The binder covered a mostly helical surface of the HTH-type transcriptional regulator SarZ from Bacillota, where a small hydrophobic patch lay among polar and charged side chains. All structures and binding effects described here were computed, and none of the binders was made or tested.

Target sequence: MIQKFNSEFKDNAANSLGFSFIKVYNAWHTLIKTKLRQYDLTHPQFIVLSTLAYLTQQNDEVNQVNISKHSDIDVMTVSVIIKNLEKSGFVVREVSKKDTRSKIIKLTQSGSDIINETLPVVEKVDQKFFSVLKDDKNKFNELLQLLILADRT

Starting minibinder, 79 residues: MPDFAAMSDAELRAEARRLFERFLAEIQGDDEAAANSDLGKEIYRALKGIPDEALRERILLIFEEVFETLYDDWERRRQ

Computed backbone of the complex, before any changes:
């Protein structure tokens, strides 16, 4: 016996913003992961590396808390990713000069090289994926940013 | 989820150890599993709910110290 399916959108699933959003996310995420696999990177590793690279240009010292805050990835996940990136030779951890109780994260030469190589690849995937939106692309991003700001409270 | 803001440093270290041990058992070192973990997301939201930024940052530094030590120990026990 099938339990009764009682959805507001059961007869027209295309009108569900949530369902459409997850389908778009899955399609986009699969493309990104496929490209990054060619470089032996996971998508979370790419996010943490690119965040670290960006923050390093902005600050003298970057710690895991800074990466977590900027990337919106929790500190436990960032900690695991950083350890795996260190094992891969892409980052090192050093004692902070400002607070000897904390560690800072730095890119190695290999880490810098791999992010410089992969960032354009990911950006190209993004550009192609969203190109179907044409002139609406900027408006689409505005709506996304609105939803992101609402979640911050 | 516990009230981190009400905890002493010793209580925070103990709770961080308990939470991270659960997390590591769930994800088994997999970055994608870690990024999708409900436990990590719940902790992140609880910390963001603390209005005192300096207190929030102090708690996160304590967590970082525990996470670094515990991960190394966890990895050694698996080998």

The first step changed glutamate 53 to histidine in binder helix 4, where the glutamate formed a salt bridge with target Lys69. All told, the variant was predicted to bind about as before, and it was set aside. Histidine only grazed the lysine, suggesting that this bridge contributed little.

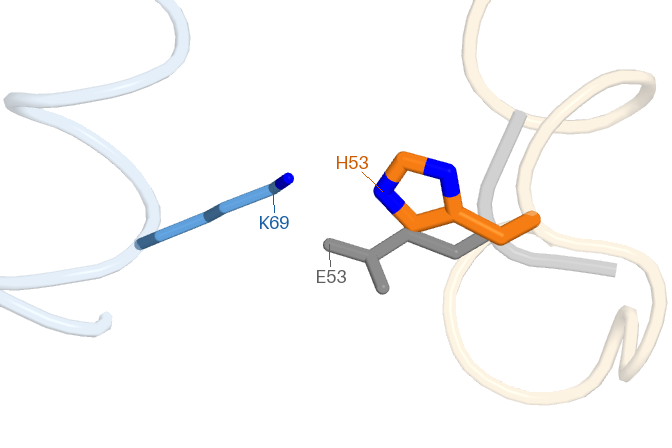
Glutamate 53 to histidine beside target Lys69, with the old side chain gray, the new one orange and the target blue. Here and below, any dashes link polar atoms that lie close in one sampled model; the text follows the consensus of the predictions, so the two can differ.

Glutamate 32 to leucine altered a helix 2 residue that rested against target Thr42 and Pro44. The modelled interface was far less stable, and glutamate stayed. No reliable binding arrangement emerged, so a need for polarity here was only an inference.

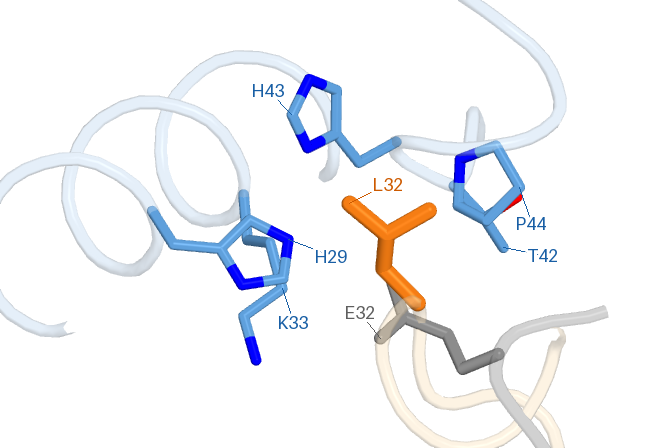
Glutamate 32 to leucine, overlaid on the earlier pose, with target His29, Lys33, Thr42, His43 and Pro44.

Alanine 34 to valine, also in helix 2, enlarged a residue that touched target Thr77 and hydrogen-bonded to it through the backbone. The predicted interaction suffered greatly, and the mutation was dropped. The variant could not be placed with confidence; perhaps the branched side chain crowded this close approach.

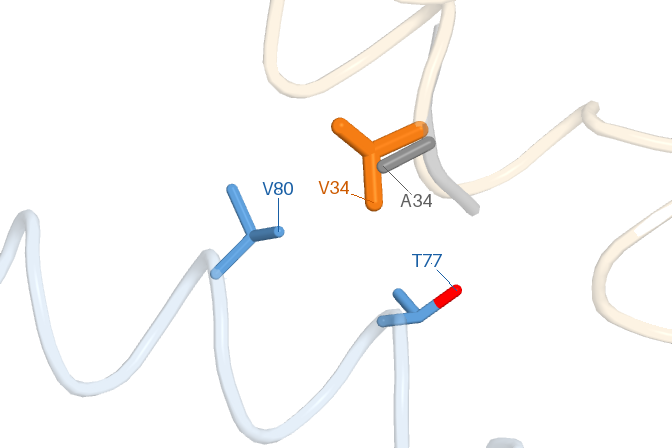
Alanine 34 to valine near target Thr77 and Val80.

The next step paired leucine 39 to aspartate with tyrosine 44 to phenylalanine in helix 3. Leucine touched target Met76, while tyrosine lay along target Asp72, Ile73 and Asp74, hydrogen-bonding to the first. The variant was expected to bind about as tightly as the running best and was not kept. Aspartate scarcely reached Met76, and phenylalanine lost Ile73 and the hydrogen bond. These contacts seemed dispensable, although the mutations could have offset each other.

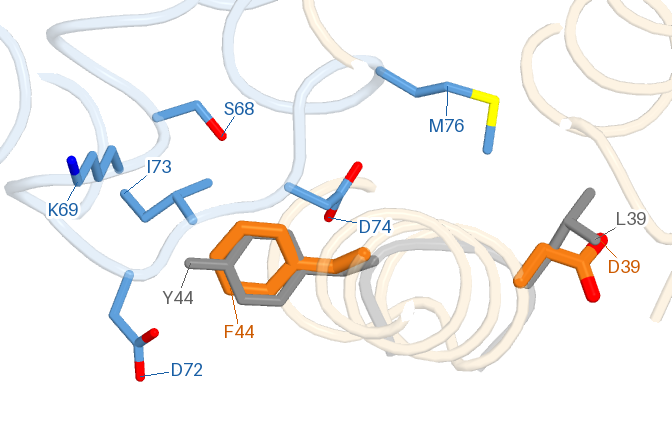
Leucine 39 to aspartate and tyrosine 44 to phenylalanine, with target Asp72, Ile73, Asp74 and Met76.

Aspartate 31 to phenylalanine replaced a helix 2 residue that touched target Ile81 and hydrogen-bonded to target Gln45 and Asn84. Overall, predicted binding was far weaker, and aspartate was retained. No dependable pose was found, possibly because a bulky ring could not satisfy the two target amides.

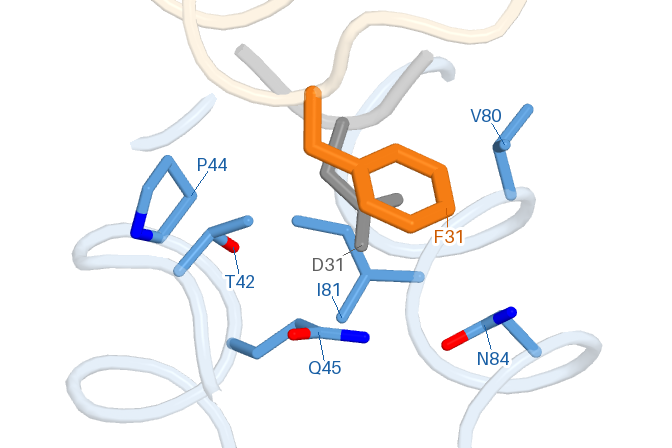
Aspartate 31 to phenylalanine among target Gln45, Ile81 and Asn84.

Tyrosine 44 to tryptophan revisited the ring lying along target Asp72, Ile73 and Asp74. The computed interface was plausibly more stable, and this variant became the running best. Tryptophan preserved the hydrogen bond to Asp72 and also reached target Ser68, Lys69 and Val75, although binder Glu53 lost its salt bridge. Since phenylalanine had been tolerated in the paired step, the gain probably came from the indole's broader surface.

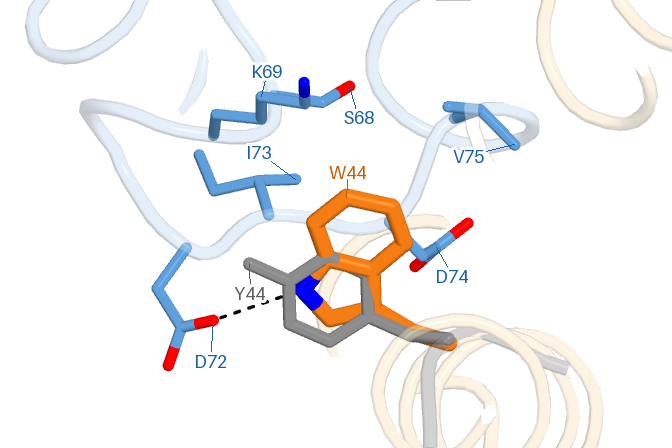
Tyrosine 44 to tryptophan against target Ser68, Lys69, Asp72 and Val75.

Isoleucine 43 to valine and glutamate 68 to aspartate came together. The isoleucine, in helix 3, touched target Met76; the glutamate, in helix 4, paired with target Arg93. The predicted interaction benefited, and both mutations were carried forward. Valine still met Met76, while aspartate formed salt bridges with target Lys83, Arg93 and Lys103, plus a backbone hydrogen bond to Lys83. The shorter acid may have fitted this basic cluster better, but neither mutation was examined alone.

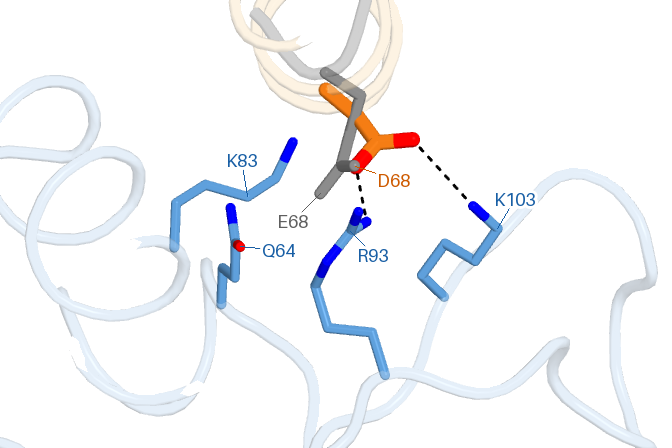
Glutamate 68 to aspartate among target Gln64, Lys83, Arg93 and Lys103.

Phenylalanine 23 to tyrosine added a hydroxyl to a helix 1 ring seated on target Met76, Thr77 and Val80. The variant was predicted to bind far less tightly than the running best and was discarded. Tyrosine gained hydrogen bonds to Thr77 but left Val80. The new bonds may not have repaid the lost packing and the cost of stripping water from the hydroxyl.

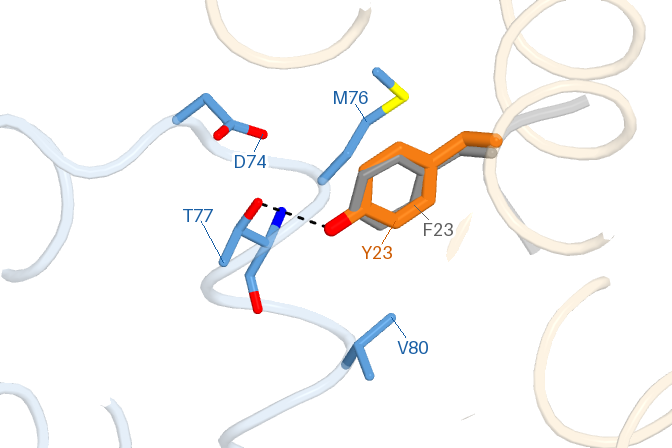
Phenylalanine 23 to tyrosine beside target Met76, Thr77 and Val80.

Another step combined leucine 24 to lysine, in helix 1, with aspartate 68 to phenylalanine. Leucine only brushed target Val80, whereas aspartate engaged the basic cluster. All told, modelled binding was much weaker, and neither mutation was kept. Lysine found no steady partner, and phenylalanine leaned on target Lys83 and Arg93 without salt bridges. Lost charge pairing was a likely cause, though the lysine could have contributed.

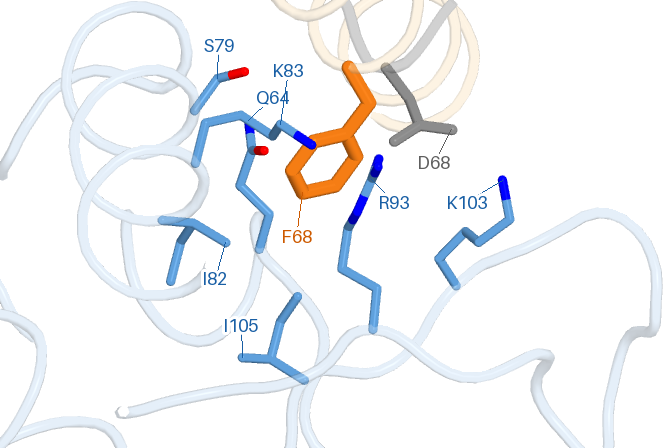
Aspartate 68 to phenylalanine near target Lys83, Arg93 and Lys103.

Alanine 6 to glycine trimmed a binder loop residue with no lasting target contact. The modelled interface was plausibly as stable as before, and alanine remained. Glycine also found no partner, consistent with its distance from the target.

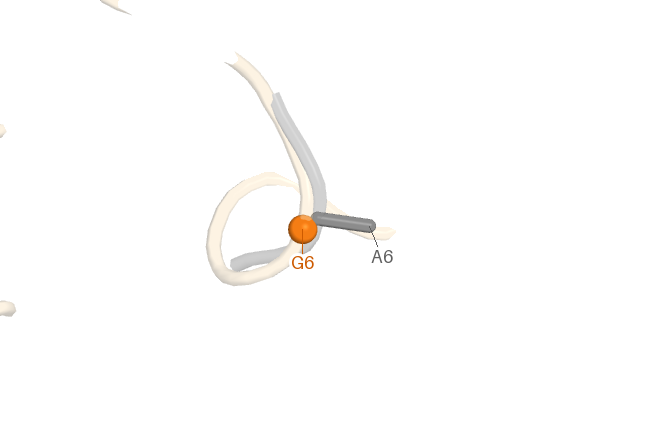
Alanine 6 to glycine, with no target residue near enough to draw.

Aspartate 31 to glutamate lengthened the acid that bonded to target Gln45 and Asn84. The predicted interaction was essentially unaffected, so the running best stood. Glutamate kept both hydrogen bonds and added one to target Thr42, while binder Gly29 and Asp68 lost their backbone bonds to the target. Set beside the phenylalanine result, this suggested that polar character mattered more than exact length.

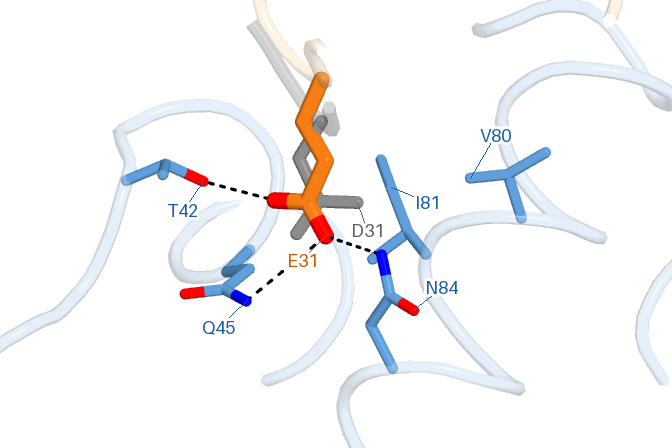
Aspartate 31 to glutamate among target Thr42, Gln45, Ile81 and Asn84.

Glycine 29 to methionine gave a side chain to a loop residue whose backbone bonded to target Asn84. Expected binding was about as tight as that of the running best, and glycine stayed. Methionine retained the bond and touched target Val80 and Lys83, but binder Phe20 and Tyr71 lost Val80, apparently an even trade.

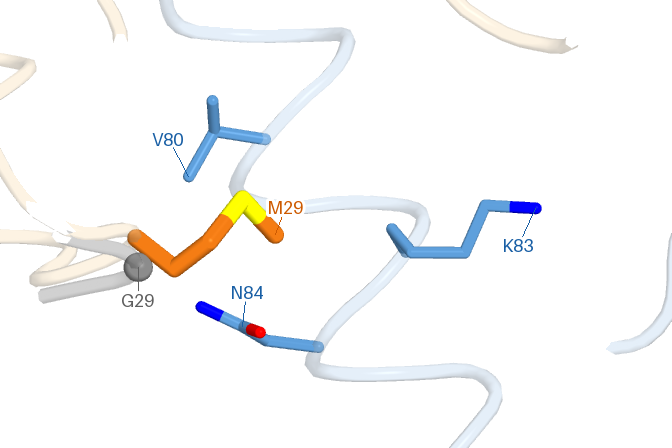
Glycine 29 to methionine beside target Val80, Lys83 and Asn84.

Glycine 40 to histidine changed a point where helix 3 skimmed target Asp74 and Met76. On balance, the variant was computed to bind far more weakly, and it was rejected. It had no trustworthy pose; there may have been no room for a ring.

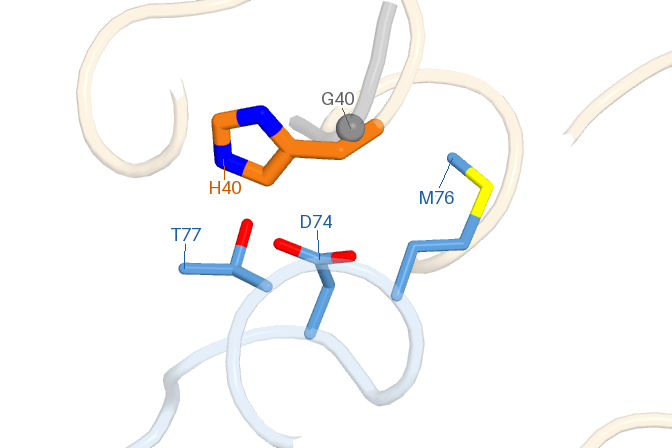
Glycine 40 to histidine near target Asp74, Met76 and Thr77.

Leucine 70 to alanine shortened a helix 4 residue that made no steady contact with the target. The predicted interface was plausibly more stable, giving a new running best. Alanine likewise lacked a partner, but binder Leu61 reached target Ser102 and binder Tyr71 hydrogen-bonded to target Lys87, while binder Asp68 lost its backbone bond. The helix may have settled differently, though the contacts offered no direct explanation.

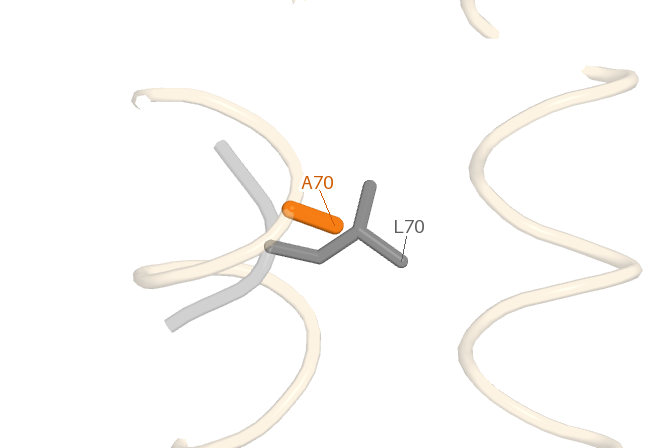
Leucine 70 to alanine, with no target residue close enough to show.

Leucine 60 to lysine and aspartate 72 to isoleucine were paired in binder helix 4. Leucine touched target Val65, and aspartate formed a salt bridge with target Lys83. The modelled interaction suffered, and both were dropped. Lysine still met Val65, but isoleucine had no steady partner, and binder Asp68 lost target Lys103. Making the binder more positive near a basic surface probably hurt, although the two effects could not be separated.

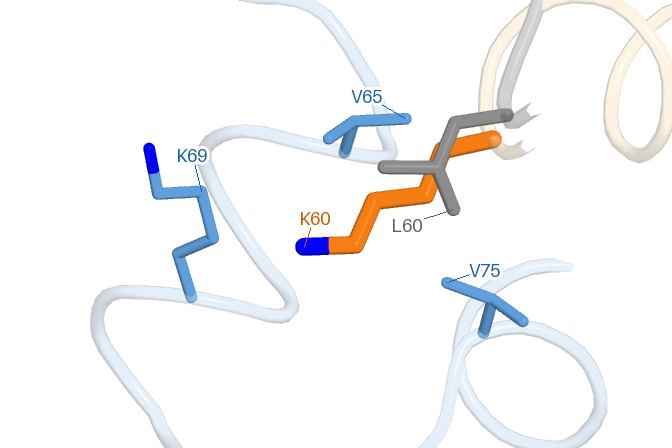
Leucine 60 to lysine beside target Val65, Lys69 and Val75.

Leucine 61 to asparagine replaced a helix 4 residue resting on target Arg101 and Ser102. The variant was predicted to bind about as tightly as the running best and was not adopted. Asparagine lost those contacts, suggesting that they were peripheral.

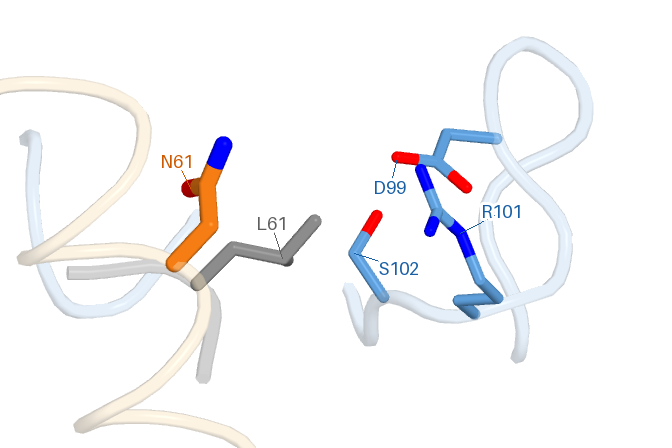
Leucine 61 to asparagine near target Asp99, Arg101 and Ser102.

The best design overall carried isoleucine 43 to valine, tyrosine 44 to tryptophan, glutamate 68 to aspartate and leucine 70 to alanine. It was predicted to bind far better than the start, with a confidently modelled interface.

Final sequence: MPDFAAMSDAELRAEARRLFERFLAEIQGDDEAAANSDLGKEVWRALKGIPDEALRERILLIFEEVFDTAYDDWERRRQ

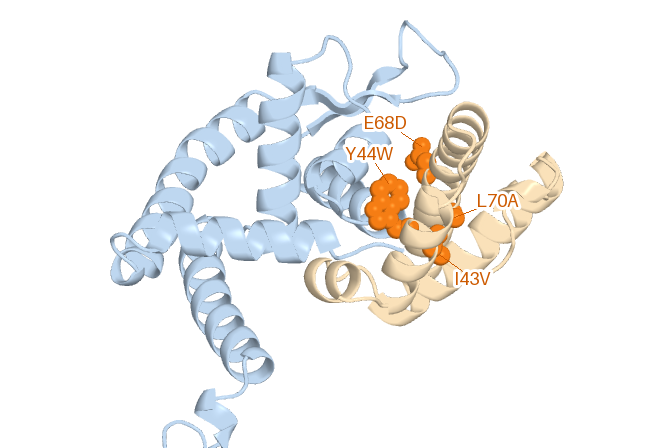
The final complex, with the target pale blue, the binder pale orange and the side chains that differ from the start as orange spheres.

The predictions favored nonpolar cover for target Met76 and Val80, supplied by binder Phe20, Phe23, Ile27, Val43 and Phe67, with a broad tryptophan at binder position 44. Around this core they favored an acid at binder position 31 for target Gln45 and Asn84, and aspartates at binder positions 68 and 72 facing the basic cluster, though the evidence for those two came from paired mutations. They also favored keeping binder Glu32 and small residues at positions 34, 40 and 70. The binder changes to avoid were added bulk at 34 or 40, a ring hydroxyl at 23, and hydrophobic replacements for the acids at 31, 32 and probably 68 and 72.